Design review of a nanobody against an Arthrobacter DUF488 family protein

The starting design was a nanobody modelled against a DUF488 family protein from Arthrobacter, where it lay across a helical face and the neighbouring loops. All structures and binding effects here were predicted from modelled interfaces, not measured.

Target sequence: MAGIGGVTPSQLRLQRIYAEPDGGFRVLVDRLWPRGMSKARAELDEWFKDAAPSTELREWFGHRPERWEGFTRRYLQELENNDAVVDFAAQCAGRPETVLLFGARNEQENEAVVLRDYLLGRNLT

Starting nanobody: QVQLQESGGGLVQPGGSLRLSCAASGRFLTIKLASWFRQAPGKEREFVAVASKSGSSIFYADSVQGRFTVSRDDAKNTVYLQMNSLKPEDTAVYYCAILVLTESGGLRLYWGQGTQVTVSA

In silico complex, binder last:
Amino acid sequence: MAGIGGVTPSQLRLQRIYAEPDGGFRVLVDRLWPRGMSKARAELDEWFKDAAPSTELREWFGHRPERWEGFTRRYLQELENNDAVVDFAAQCAGRPETVLLFGARNEQENEAVVLRDYLLGRNLT
Amino acid sequence: QVQLQESGGGLVQPGGSLRLSCAASGRFLTIKLASWFRQAPGKEREFVAVASKSGSSIFYADSVQGRFTVSRDDAKNTVYLQMNSLKPEDTAVYYCAILVLTESGGLRLYWGQGTQVTVSA
């Protein structure tokens, strides 16, 4: 099933920014630049921070596992009010593959996971 | 509830043109994105074109870039796909997909039933 703007699962991939670049249109989705990362090493095509969680939400979450469900719920609310993510979805639909890059160590419970699922329509109300 | 009515398909010779329409009706606040997809026999559905409400994002699949134009008439809640210089490989069922902002503030995706486009000598 296609998501927002017609984005399909094969068009979106998640990767830690610290992993070796391996293709795709590379987009950093964190609000803050990852510690210890140079622009040369990152090989970004785009830094899309306009849909990242608010500073308040990011700090509240603090990568605490017990807050993951609350973070997911609040971040989805932020996304539903954010026109930039709608435009981003349209861009992703037009590319063979976009790689959503993130800095977090927990690859399962981070903002990029929520964003990807939102773009795929998995949490539309 | 939102209903989509697609029209404008048919049989055309190579090099010809068609204009597809997708009219949305029902209860919603606005169309946030309007997209076109197509599915040829035995192939997976593929992206064709998308336009955002703001007009800041309009994108086309590489295979149709320069030949197809997506447009919107927001007063009529209708989306168009102008297809020029048609080729046999454009033969497919074409679907519109409309992302709306609902009255409750959520986003919902609706799909048309499809319209056949056949490009044949």

Numbering runs sequentially along each chain, without an antibody numbering scheme. The binder's Lys32 in CDR1 formed a salt bridge with target Asp83, while Ser52 and Ser56 in CDR2 hydrogen-bonded to target Asp87. Binder Leu33, Val50, Phe59 and Leu99 covered a largely nonpolar patch around target Ile4, Val86 and Ala90. The framework's Phe37, Phe47 and Trp111 rested on small alanines and glycines of the target. Each mutant was compared with its parent, the best design at the time.

L33A/S54N/L107P underperformed the parent in silico. Binder Leu33 had packed against target Ile4 and Val86, whereas Ser54 only grazed target Asp87, and Leu107 in CDR3 brushed target Tyr118, Leu124 and Thr125. The mutant had no reliable pose. Alanine probably removed useful hydrophobic contact, although proline could also have distorted CDR3.

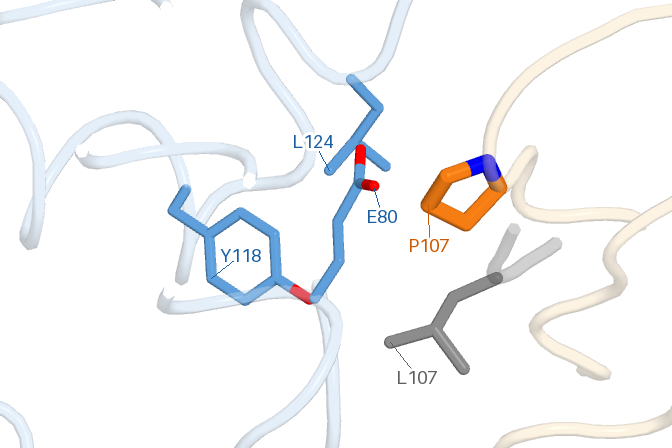
L107P near target Glu80, Tyr118 and Leu124, with the old side chain gray, the new one orange and target residues blue. Here and below, any dashes link polar atoms that lie close in one sampled model; the discussion ignores those that don't recur across predictions.

L33E/S56G/L107D gave a predicted loss. No binding mode could be assigned with confidence. Glutamate would bring a charge to the target's nonpolar Ile4 and Val86, glycine lacks the hydroxyl that binder Ser56 offered Asp87, and aspartate would add another acid near an already acidic helix.

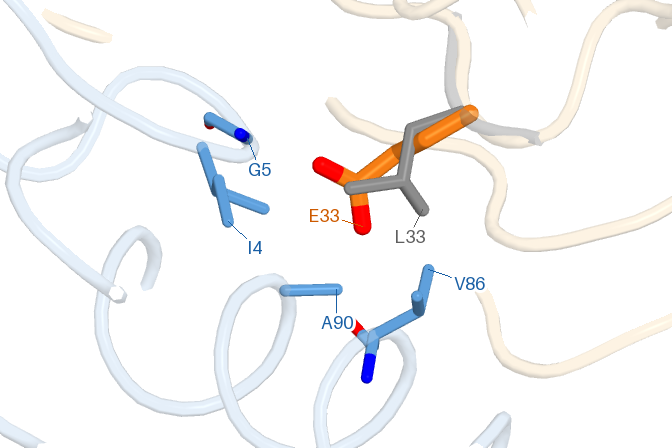
L33E laid onto the parent's pose, beside target Ile4, Gly5, Val86 and Ala90.

S52R/L109K underperformed by a wide margin in silico. Binder Ser52 had hydrogen-bonded to target Asp87, and Leu109 had lightly touched target Ala2 and Gly3. Arginine might seem a natural partner for aspartate, but the mutant found no dependable pose. It may have been too long for a space that suited serine, and the lysine may have contributed too.

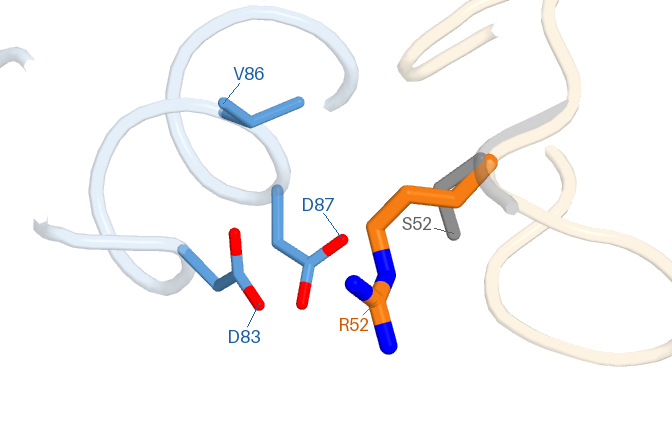
S52R laid onto the parent's pose, near target Asp83, Val86 and Asp87.

G106S/L107V came out as a predicted loss. Binder Gly106 had only skimmed target Glu80 and Thr125, and Leu107 was similarly peripheral. The mutant's placement was uncertain, and such faint contacts did not explain the result.

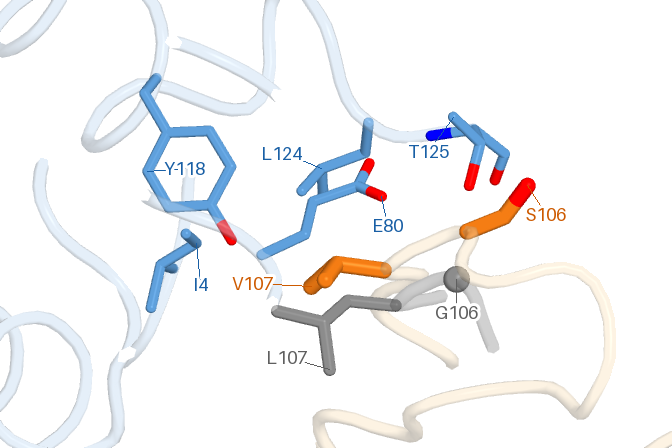
G106S/L107V laid onto the parent's pose, with target Ile4, Glu80, Tyr118, Leu124 and Thr125.

K53W/T102P produced a large predicted gain and became the parent. Neither position held a steady target contact before or after, yet the interface changed around them. Binder Ser35 now packed against target Gly5, Ser52 against Asp87 and Ser54 against Val86. The hydrogen bond from binder Ser56 to Asp87 disappeared, as did the packing of Ser57 on Asp87 and Phe47 on Ala93. Proline restricts the backbone and tryptophan adds bulk, so the pair may have reshaped CDR3 and CDR2, but their contributions could not be separated.

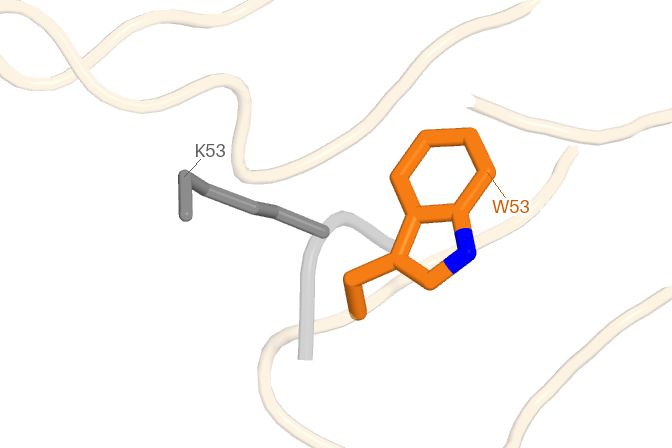
K53W, with no target residue close enough to be drawn.

With S35R/F59D/L109W, the predicted loss was large. In the parent, binder Ser35 sat against target Gly5, Phe59 covered Ala90, Gln91 and Gly94, and Leu109 met Leu124. The mutant lacked a trustworthy pose. Arginine likely crowded the target's glycine-rich loop, and aspartate could hardly replace an aromatic ring over small nonpolar residues.

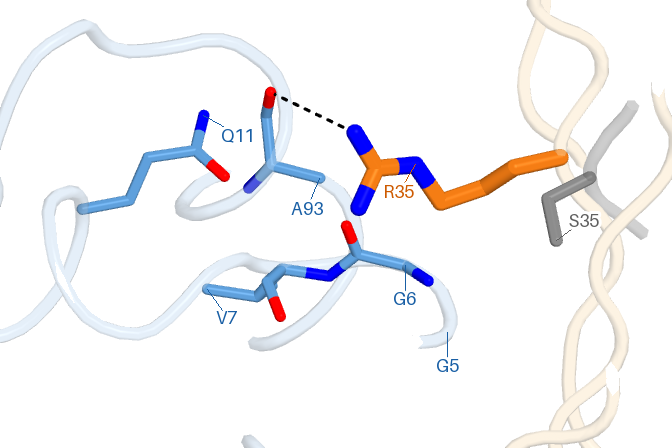
S35R beside target Gly5, Gly6, Val7, Gln11 and Ala93.

S35D/S54N/F59V underperformed in silico. Binder Asp35 kept the contact with target Gly5. However, Ser54 had hydrogen-bonded to target Asp83 and packed against Asp83 and Val86, while Asn54 merely grazed Asp87. Val59 retained only Gln91 of the phenylalanine's partners, and binder Leu33 lost Ala90. The return of the Ser56 hydrogen bond to Asp87 apparently did not make up for this thinner coverage of the helix.

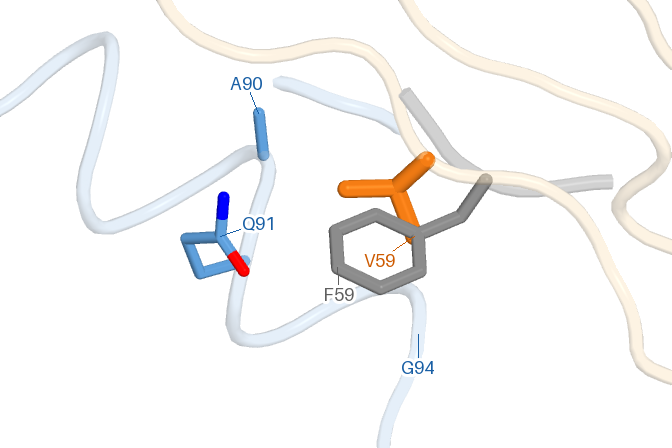
F59V facing target Ala90, Gln91 and Gly94.

A large predicted loss followed L33S/S54W. The model could not place this mutant confidently. Serine gave up the hydrophobic surface with which binder Leu33 had covered target Gly5, Val86 and Ala90. Tryptophan, in turn, replaced a small hydroxyl lying close to target Asp83 with a ring system that may not have fitted.

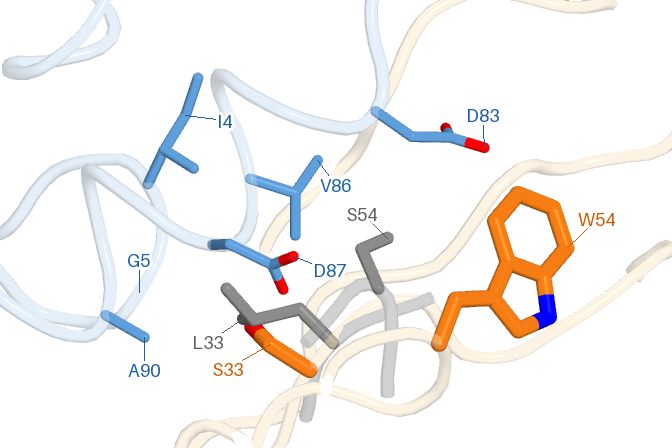
L33S/S54W among target Ile4, Gly5, Asp83, Val86, Asp87 and Ala90.

L99I/L107G fell far below the parent in silico. Both binder leucines had packed against target Val86, with Leu107 also reaching Glu80. Ile99 contacted target Ile4 instead, and Gly107 preserved a backbone hydrogen bond to Glu80 but had no side chain to pack. Binder Leu33, Ser35 and Ser52 also lost packing contacts. Uncovering Val86 was a plausible cause, and the backbone bond was evidently not enough to compensate.

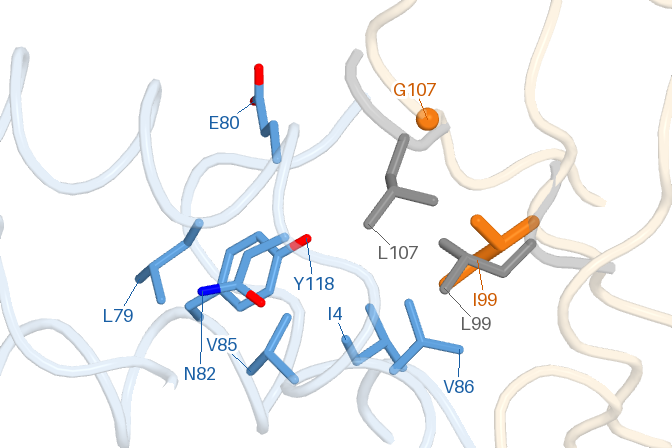
L99I/L107G near target Ile4, Glu80, Val86 and Tyr118.

For L33H/L109T, the prediction was a large loss. The substitutions put more polar side chains where binder Leu33 had met target Gly5, Val86 and Ala90, and where Leu109 had met Leu124. No reliable pose emerged. Histidine retains considerable bulk, which suggested that size alone was insufficient at position 33, although threonine could share the blame.

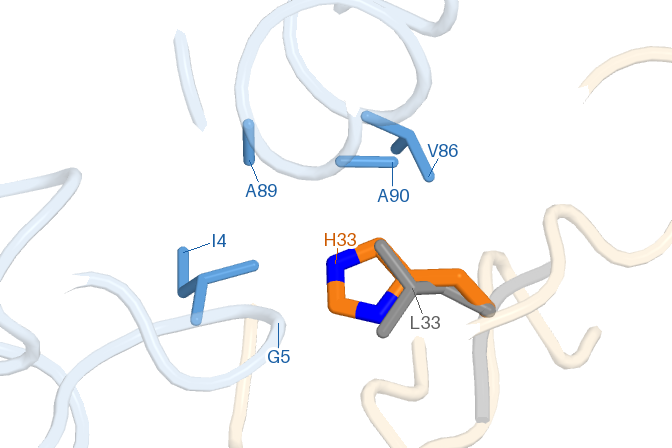
L33H laid onto the parent's pose, by target Ile4, Gly5, Val86, Ala89 and Ala90.

V50A/S52T outperformed the parent in silico and was carried forward. Binder Val50 had packed against target Gly5 and Ala90, whereas Ala50 only brushed Ala90. Thr52 stayed against target Asp87 without serine's hydrogen bond. Although these direct contacts diminished, the pose shifted: binder Phe47 settled onto target Ala93 and Gly94, and Leu99 reached Ile4, while Leu33 and Ser35 eased off Gly5 and Ser54 left Val86. The smaller alanine may have allowed this reseating, but it was not tested alone.

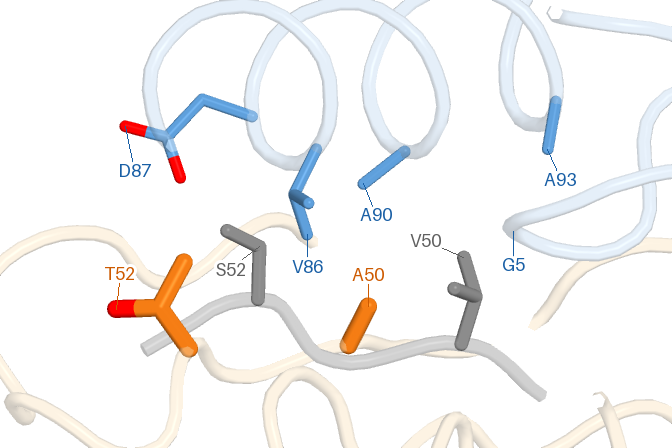
V50A/S52T with target Gly5, Val86, Asp87, Ala90 and Ala93.

L33D/S35K/L107I brought a large predicted loss. Binder Leu33 had still packed against target Val86 and Ala90, while Ser35 and Leu107 made only light contact. The mutant's pose was unresolved. Placing charges against those nonpolar residues and beside target Gly5 seemed a likelier cause than the conservative change to isoleucine.

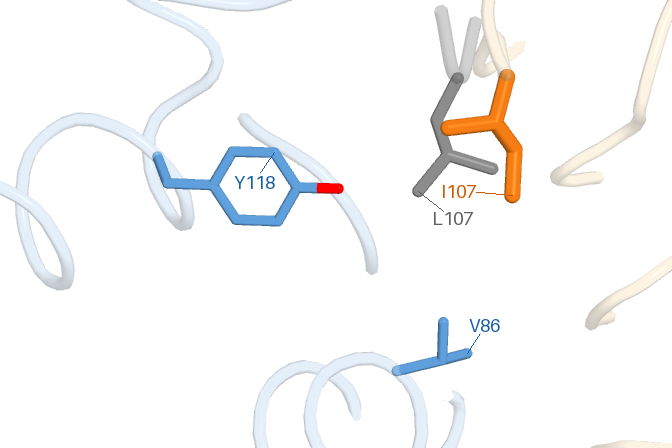
L107I laid onto the parent's pose, near target Val86 and Tyr118.

G55D/G106R/L107D underperformed heavily in silico. Binder Gly55 had no steady contact, Gly106 skimmed target Glu80 and Thr125, and Leu107 grazed Glu80, Val86, Tyr118 and Leu124. No convincing pose was found. Aspartate at 107 may have been repelled by Glu80, and replacing the glycines could have strained the loops.

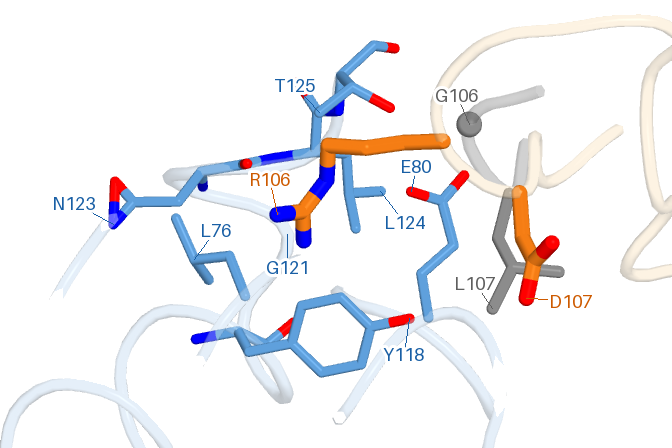
G106R/L107D laid onto the parent's pose, near target Glu80, Tyr118, Leu124 and Thr125.

I58T/L107V registered a predicted loss. Binder position 58 had no steady target contact with either residue. Val107 still brushed target Tyr118 and Leu124, trading light contacts with Glu80 and Val86 for one with Ile4, and binder Trp111 gained packing on target Ala2. These small changes offered no clear explanation.

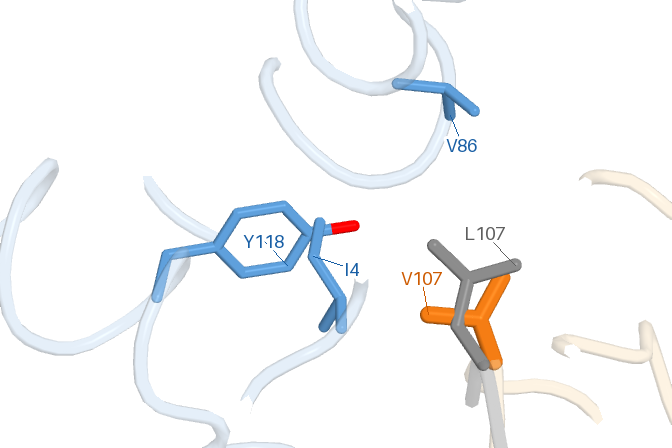
L107V near target Ile4, Val86 and Tyr118.

T52S/G106S/L107V outperformed its parent in silico and was kept. Restoring binder Ser52 recovered the hydrogen bond to target Asp87. Where glycine had hardly made contact, Ser106 hydrogen-bonded to target Glu80 and Thr125, engaged the backbone of Thr125 and packed against Leu124. Val107 remained a light contact. The new polar bonds probably drove the gain, but G106S/L107V had been a predicted loss in the starting design, so its value seemed to depend on the loop shapes or pose established since then.

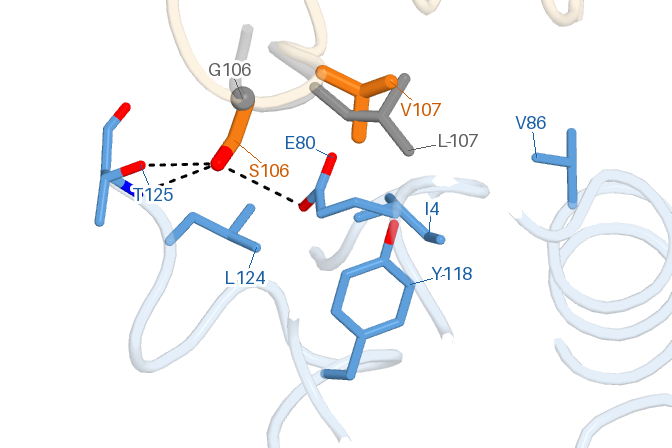
G106S/L107V among target Ile4, Glu80, Val86, Tyr118, Leu124 and Thr125.

That mutant was the best overall, with a confidently modelled interface and a large predicted gain over the start. It carried V50A/K53W/T102P/G106S/L107V, with position 52 back at its original serine.

Final nanobody: QVQLQESGGGLVQPGGSLRLSCAASGRFLTIKLASWFRQAPGKEREFVAAASWSGSSIFYADSVQGRFTVSRDDAKNTVYLQMNSLKPEDTAVYYCAILVLPESGSVRLYWGQGTQVTVSA

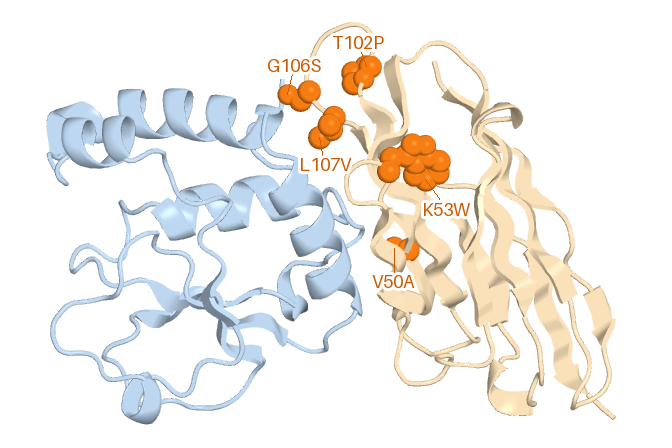
The final complex, with the target pale blue, the binder pale orange and side chains that differ from the start as orange spheres.

For this target, the predictions favored hydrophobic coverage of Ile4, Val86 and Ala90, supplied by binder Leu33, Leu99 and Leu109. Aromatic rings suited the small residues along the helix, with binder Phe59 over Ala90 and Gln91, and Phe37 and Phe47 around Ala93. The target's acids were best met by binder Lys32 and a small Ser54 at Asp83, Ser52 at Asp87, and Ser106 bridging Glu80 and Thr125. Binder Trp53 with Pro102, and Ala50, accompanied gains that appeared to come from how the nanobody sat rather than from their own contacts.

The predictions disfavored shrinking binder Leu33 or making it polar, placing charge at 35, adding bulk at 52 or 54 beyond a small hydroxyl side chain, giving up the ring at 59, and putting aspartate or glycine at 107. Every mutant that replaced Leu109 also suffered a large predicted loss. Because substitutions always came in groups, these preferences remained inferences, and each needs checking in the background where it will be used.